Shaping a minibinder for gamma-glutamylaminecyclotransferase

The target is gamma-glutamylaminecyclotransferase from Anura, the frogs and toads: MTCYKHGKAVFKGMGKTVEKYPLVIAEEANIPFLLNIPGTGRRIIGEIYSVDEQLLHFLDDFEGCPNWYQRTPQEIEILEWEGTDDSPDERPAANSIITCFVYSTTCYQPEWLQLPYHKCYDAFGNHGLRYIRHRDII

The starting design is a helical minibinder of 79 residues: SREERFKSLSRQLLEILEGSTLEEARSIAAIVARASEREAARMASARALVERLERFARRDATEEGFRALKRFIQDIIDQ

Structure prediction before any mutation:
């Protein structure tokens, strides 16, 4: 058990991927998809959360992992860090890189690669991608 | 079926929320609303849940709002 005191999900701040990925809006309902194609697209901005194992398993089920979406570790550059419940040893340095789980998919239509590439969901009305910090969670 | 899977996920979500503080519930609602957007495009009941989760996370993160959210999810389960 580490210093966590506040349960199942804690917002930590904002980050962006070190690697580029395609974030596209596809299908009739204008659904956002993050494609697991490293090196193509843009560096993706999103929100960083620390979650416990119960919520992580729930999110995996909701995302249809591993068949539809996959959760993979990715390097994230910190843009803003707001976690005040972290121990001093756990606070990342400014502009540091941490590893977070990111949900993305390899299951896409080839024509989606011709759609516009986005940096974050906020370009479409206050949306952001979710990054989950991988730590022992209790 | 898709509806049975959604009810099962809704039941799991309610269990997670029942064990959560108000502050935790706000973060959980924000995360789950984002995770549910693809289902919201495919099911009206999922869209309703996403809208309610977003409203709670942004505006109604009060004890009263939390009770209302839990009742809404319970209604989904009971359908």
């Amino acid at each position: 058990m580490t210093c966590y005191k506040h349960g199942k999900a804690v917002f930590k701040g904002m980050g962006k991927t070190v690697e580029k990925y395609p974030l596209v809006i596809a299908e009739e309902a204008n659904i956002p998809f993050l494609l697991n194609i490293p090196g193509t697209g843009r560096r993706i901005i999103g929100e960083i959360y620390s979650v416990d194992e119960q919520l992580l398993h729930f999110l995996d089920d909701f995302e249809g992992c591993p068949n539809w979406y996959q959760r993979t570790p990715q390097e994230i550059e910190i843009l803003e860090w707001e976690g005040t419940d972290d121990s001093p040893d756990e606070r990342p340095a400014a502009n540091s890189i941490i590893t977070c789980f990111v949900y993305s998919t390899t299951c896409y239509q080839p024509e989606w690669l011709q759609l516009p590439y986005h940096k974050c969901y906020d370009a479409f009305g206050n949306h952001g991608l979710r990054y989950i910090r991988h730590r022992d969670i209790i | 079926s898709r509806e049975e899977r959604f009810k099962s996920l809704s039941r799991q979500l309610l269990e997670i929320l029942e064990g959560s503080t108000l502050e935790e519930a706000r973060s959980i609602a924000a995360i789950v609303a984002r995770a549910s957007e693809r289902e919201a495009a495919r099911m009206a009941s999922a869209r309703a849940l996403v809208e309610r989760l977003e409203r709670f996370a942004r505006r109604d993160a009060t004890e009263e709002g939390f009770r209302a959210l839990k009742r809404f999810i319970q209604d989904i389960i009971d359908q």

The site centres on a target helix carrying hydrophobic Leu55, Phe58, Leu59 and Phe62 beside acidic Asp61 and Glu63. Nearby target strands contribute Lys8, Ala9, Tyr49 and Arg130, and loops add Trp68 and His127. Every structure and binding effect here is computed, not measured. Each mutant is built from and compared with the best design so far, called the reference.

Problem: What does R42N do in the binder's third helix?

Solution: It is predicted to be neutral, so the starting design remains the reference. Binder Arg42 forms a salt bridge with target Glu27, whereas asparagine finds no lasting partner. The bridge appears dispensable, though a new hydrogen bond from binder Ser27 to the backbone of target Phe11 may compensate.

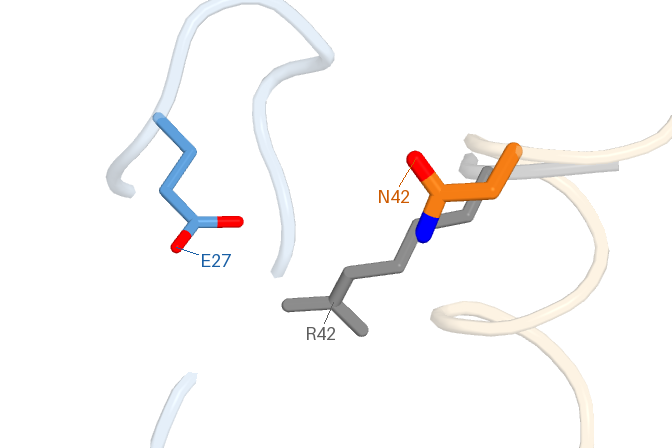
R42N near target Glu27, with the old side chain gray, the new one orange and the target blue. Each close-up shows one of several predicted models, with close polar atoms joined by dashes; a bond that most other predictions lack is treated as absent in the text.

Problem: How does the binder fare with L13D, I31F and S36A?

Solution: It ranks far lower. In the reference, Leu13 rests on target Phe58, Ile31 on target Tyr49 and Leu59, and Ser36 on target Phe62. The mutant cannot be placed reliably. Burying aspartate's charge against an aromatic ring is a plausible cost, but the mutations cannot be separated.

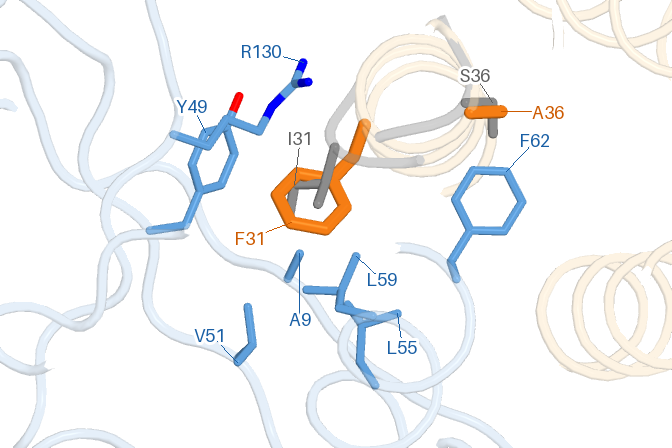
I31F and S36A with target Tyr49, Leu59 and Phe62.

Problem: What happens with I31A alone, in the second helix?

Solution: The mutation is predicted to weaken binding. Alanine still meets target Tyr49 but no longer reaches target Leu59, which suggests that isoleucine's extra carbons usefully fill the space between the target's strand and helix.

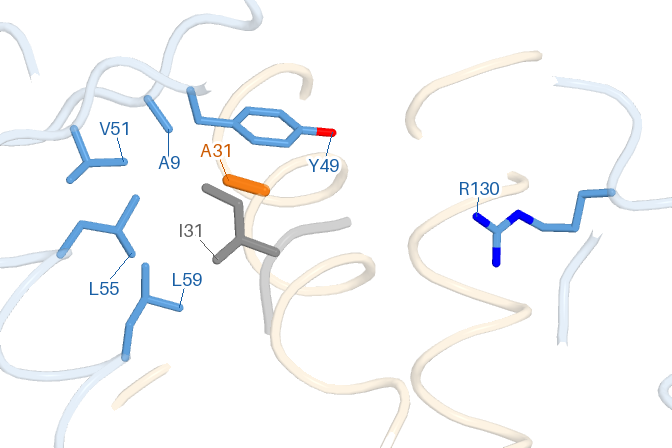
I31A among target Tyr49, Val51, Leu55 and Leu59.

Problem: What comes of combining R5K, Q12H and A41S?

Solution: The set is predicted to be tolerated, without displacing the reference. Binder His12 lies against target Phe58, as glutamine did. Binder Lys5 loses arginine's hydrogen bond to the backbone of target Asp61, and Ser41 only grazes target Ile31, where alanine packed. Those contacts may be minor, or offset by gains such as binder Arg38 meeting target Trp68.

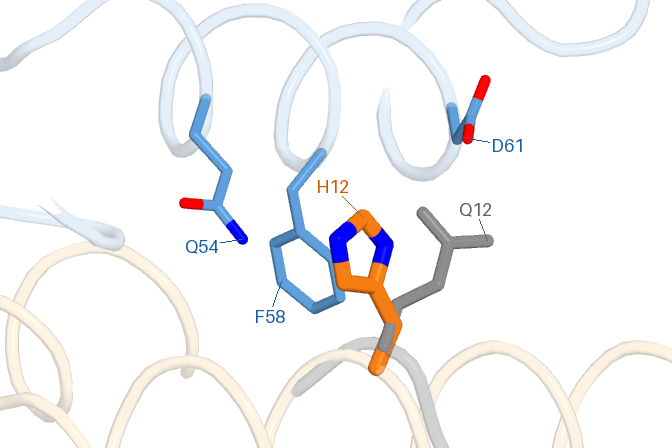
Q12H beside target Gln54, Phe58 and Asp61.

Problem: And R5K with Q12L and L13W, all in the first helix?

Solution: This mutant ranks lower, and its position on the target is uncertain. Binder Gln12 and Leu13 both adjoin target Phe58 in the reference, so a bulky tryptophan might crowd that ring, although the other mutations could contribute.

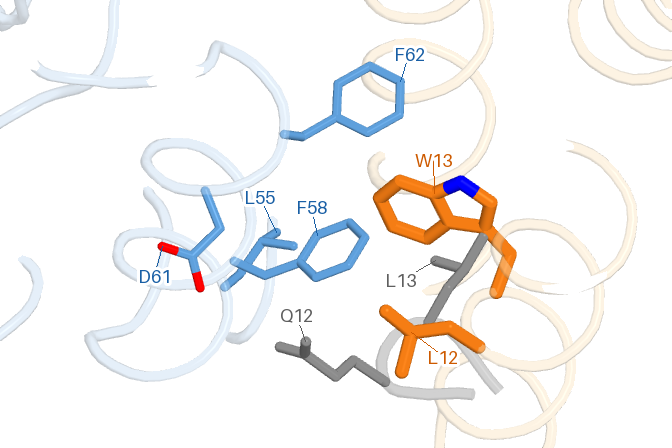
L13W and Q12L with target Leu55, Phe58 and Phe62.

Problem: Where do Q12R, I28V and E37P leave the design?

Solution: It ranks far higher and becomes the reference, carrying all three forward. Binder Arg12 keeps the contact with target Phe58 and adds a salt bridge to target Asp61: a long chain with a positive tip suits a ring beside an acid. Binder Val28 retains target Leu55 but lets go of Lys8. In the binder's loop, Pro37 settles against target Phe62 and Glu63, whereas glutamate only skimmed target Tyr121. The binder also shifts, bringing its Val32 onto target Phe62 and breaking the salt bridge from its Arg38 to target Glu63. No single mutation can take the credit.

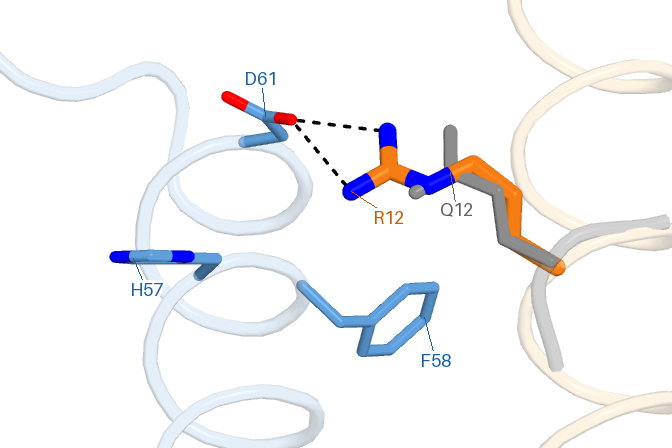
Q12R with target His57, Phe58 and Asp61.

Problem: What does R58P do in the fourth helix?

Solution: It is predicted to be severely damaging, and no trustworthy complex emerges. Binder Arg58 only brushes target His127, so the likelier cause lies in the fold: proline lacks the backbone hydrogen that a helix uses for bonding.

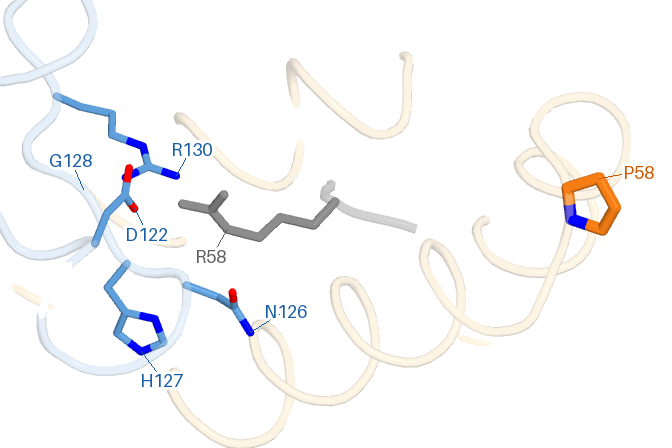
R58P laid onto the reference's pose, near target His127 and Arg130.

Problem: How do I16Y, V32A and P37I play out?

Solution: Together they are predicted to be deleterious. Binder Tyr16 gains a hydrogen bond to target Asp52 but leaves Phe58. Binder Ala32 loses target Phe58 and Phe62, while Ile37 trades target Phe62 and Glu63 for Pro32 and Tyr121. The shifted binder's new polar contacts apparently cannot repay the lost packing on the aromatic rings.

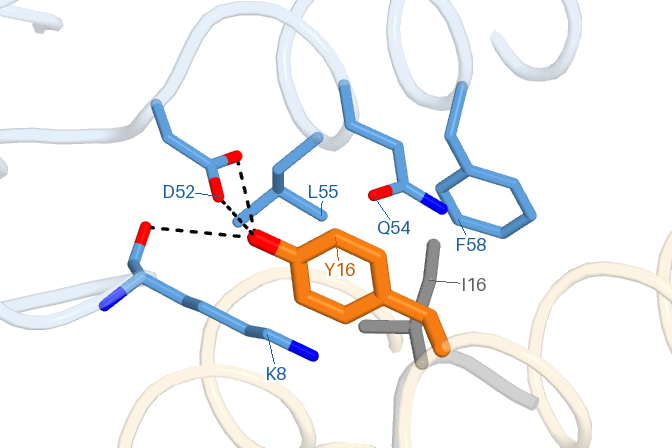
I16Y among target Lys8, Asp52, Leu55 and Phe58.

Problem: What about A30Y, I31F and E54H?

Solution: The mutant ranks lower. Binder Phe31 extends isoleucine's contacts to target Ala9, Val51 and Leu55, but the binder moves, and its Ile16 and Val32 lose target Leu55 and Phe62, respectively. Binder Tyr30 stays marginal, and His54 gives up glutamate's contact with target His127. The larger ring at position 31 may be prying its neighbours away.

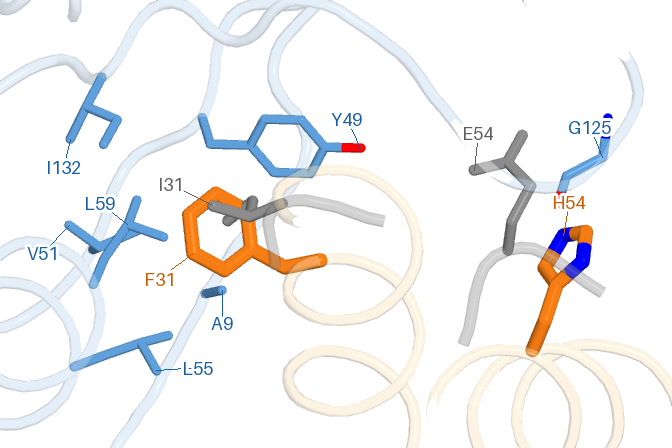
I31F and E54H with target Tyr49, Leu55, Leu59 and Gly125.

Problem: What is the effect of I31V, A35E and R59V?

Solution: The combination is predicted to be neutral and is not kept. Binder Val31 preserves the packing on target Tyr49, Leu59 and Arg130. Binder Glu35 loses alanine's contact with target Phe62 and sits near the like charge of Glu63, perhaps balanced by a hydrogen bond to the backbone of target Arg130. Binder position 59 stays off the interface.

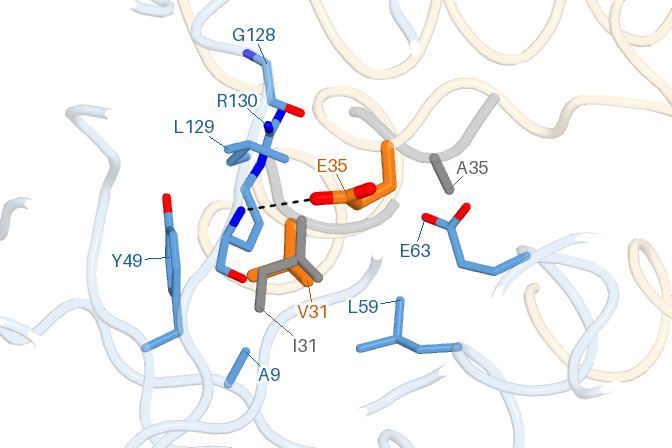
I31V and A35E with target Tyr49, Leu59, Glu63 and Arg130.

Problem: How does the binder's loop respond to S36M?

Solution: The ranking hardly moves, and the reference stands. Methionine reaches target Phe62, where serine made only glancing contacts nearby, but binder Pro37 loses target Phe62 and Glu63. This looks like an even exchange between neighbours.

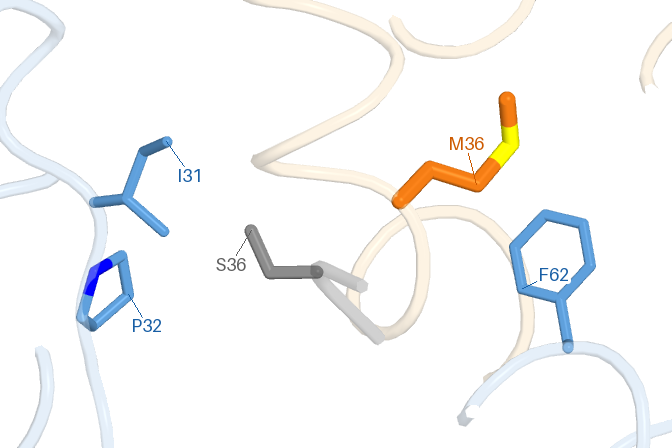
S36M beside target Ile31, Pro32 and Phe62.

Problem: What follows from I31Y, A41Y and R58E?

Solution: They are predicted to weaken binding. Binder Tyr31 spreads onto target Ala9, Val51 and Leu55, Tyr41 hydrogen bonds to target Tyr121, and Glu58 has no stable partner. Again the binder shifts: its Ile16 leaves target Leu55, and its Ala35 leaves target Phe62 and Glu63. An aromatic side chain may be too large for position 31, though none is tested alone.

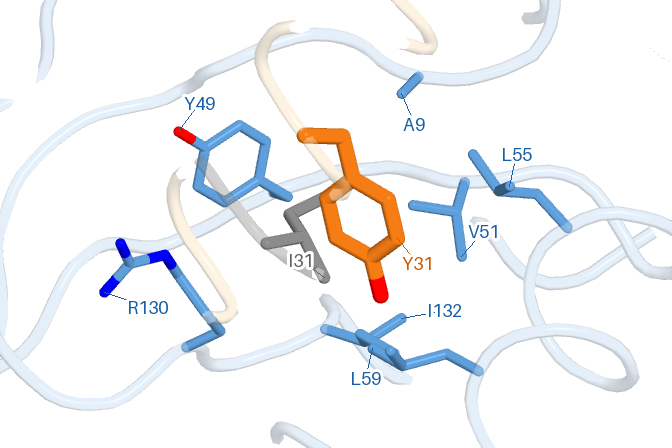
I31Y among target Ala9, Tyr49, Val51, Leu55 and Leu59.

Problem: What does R58V do?

Solution: It is predicted to be tolerated, leaving the reference in place. The faint contact with target His127 disappears at no evident cost, supporting the idea that proline's trouble here lies in the backbone.

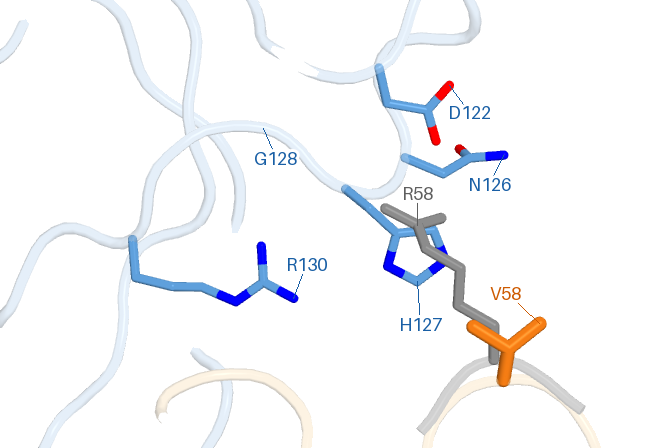
R58V near target Asn126, His127 and Arg130.

Problem: How do I16V, E24L and V50L compare with the reference?

Solution: This mutant ranks lower. Binder Val16 keeps target Gln54 but loses Lys8, Leu55 and Phe58. Binder Leu24 moves from target Lys8 to Ala9, removing a negative charge near the lysine, while Leu50 reaches target Phe62. The losses at binder position 16 may outweigh that gain.

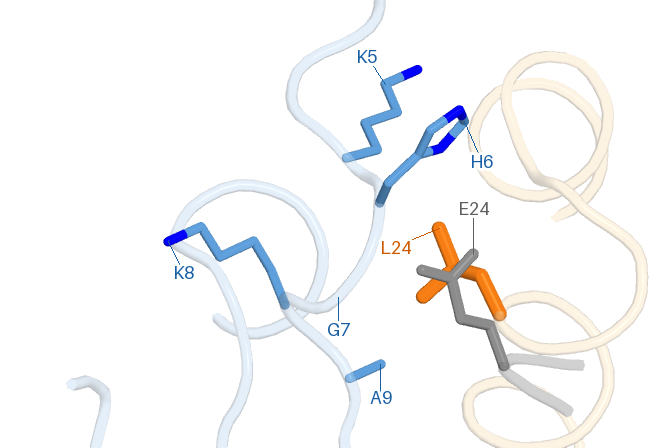
E24L beside target Gly7, Lys8 and Ala9.

Problem: What happens with S27A in the second helix?

Solution: It is predicted to be beneficial and joins the reference. Alanine sits against target Ala9 and Tyr49 just as serine did, and binder Pro37 loses target Glu63, so the contacts do not explain the gain. Alanine's preference for helices, or the removal of a partly buried hydroxyl, could.

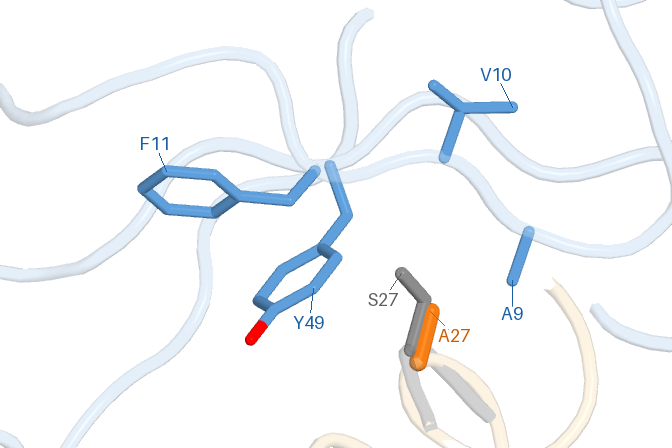
S27A with target Ala9, Phe11 and Tyr49.

Problem: What do S10A, A33G and R34T bring?

Solution: The mutant ranks higher and becomes the reference. Binder positions 10 and 33 have no lasting target contact before or after. Binder Thr34 gives up arginine's packing on target Tyr121, His127 and Arg130, along with a hydrogen bond to the His127 backbone. Meanwhile, the backbone of binder Ser36 bonds to target Trp68 and binder Val50 meets target Phe62, although binder Ile16 leaves target Leu55. Less repulsion from target Arg130 or a resettled loop might account for the improvement.

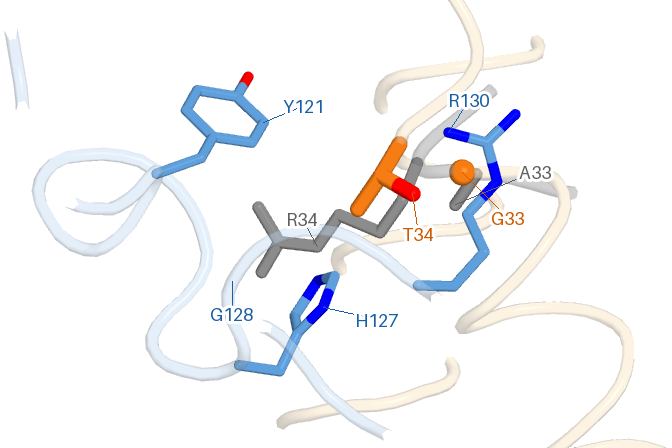
R34T and A33G near target Tyr121, His127 and Arg130.

The best design carries S10A, Q12R, S27A, I28V, A33G, R34T and E37P, ranks far higher than the start and has a confidently predicted interface: SREERFKSLARRLLEILEGSTLEEARAVAAIVGTASPREAARMASARALVERLERFARRDATEEGFRALKRFIQDIIDQ

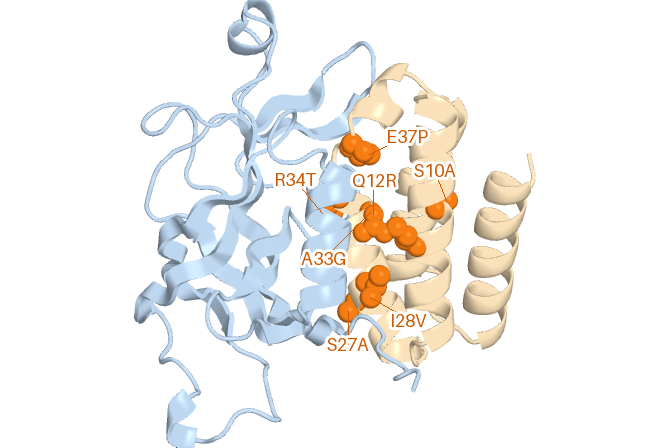
The final complex, with the target pale blue, the binder pale orange and the side chains that differ from the start as orange spheres.

The predictions favor a binder that covers the target's hydrophobic helix with moderately sized aliphatic side chains. Binder Leu9, Leu13, Ile16 and Val32 surround target Phe58, Val28 covers target Leu55, and Ala35, Pro37 and Val50 help enclose target Phe62. Binder position 31 spans target Tyr49 and Leu59 with isoleucine, and valine appears acceptable. At binder position 27, alanine is preferred to serine.

Around this core, the favored design pairs its Arg12 with target Asp61, uses the backbone of its Ser36 to bond with target Glu63 and Trp68, and has uncharged Thr34 near target Arg130, although these features arrive with other changes. The predictions argue most directly against alanine at binder position 31 and proline at helical position 58. Less certainly, since the evidence comes from combined mutations, they discourage aromatic rings at 31, charge or bulk at 13, and replacements at 16 or 32 that give up target Phe58.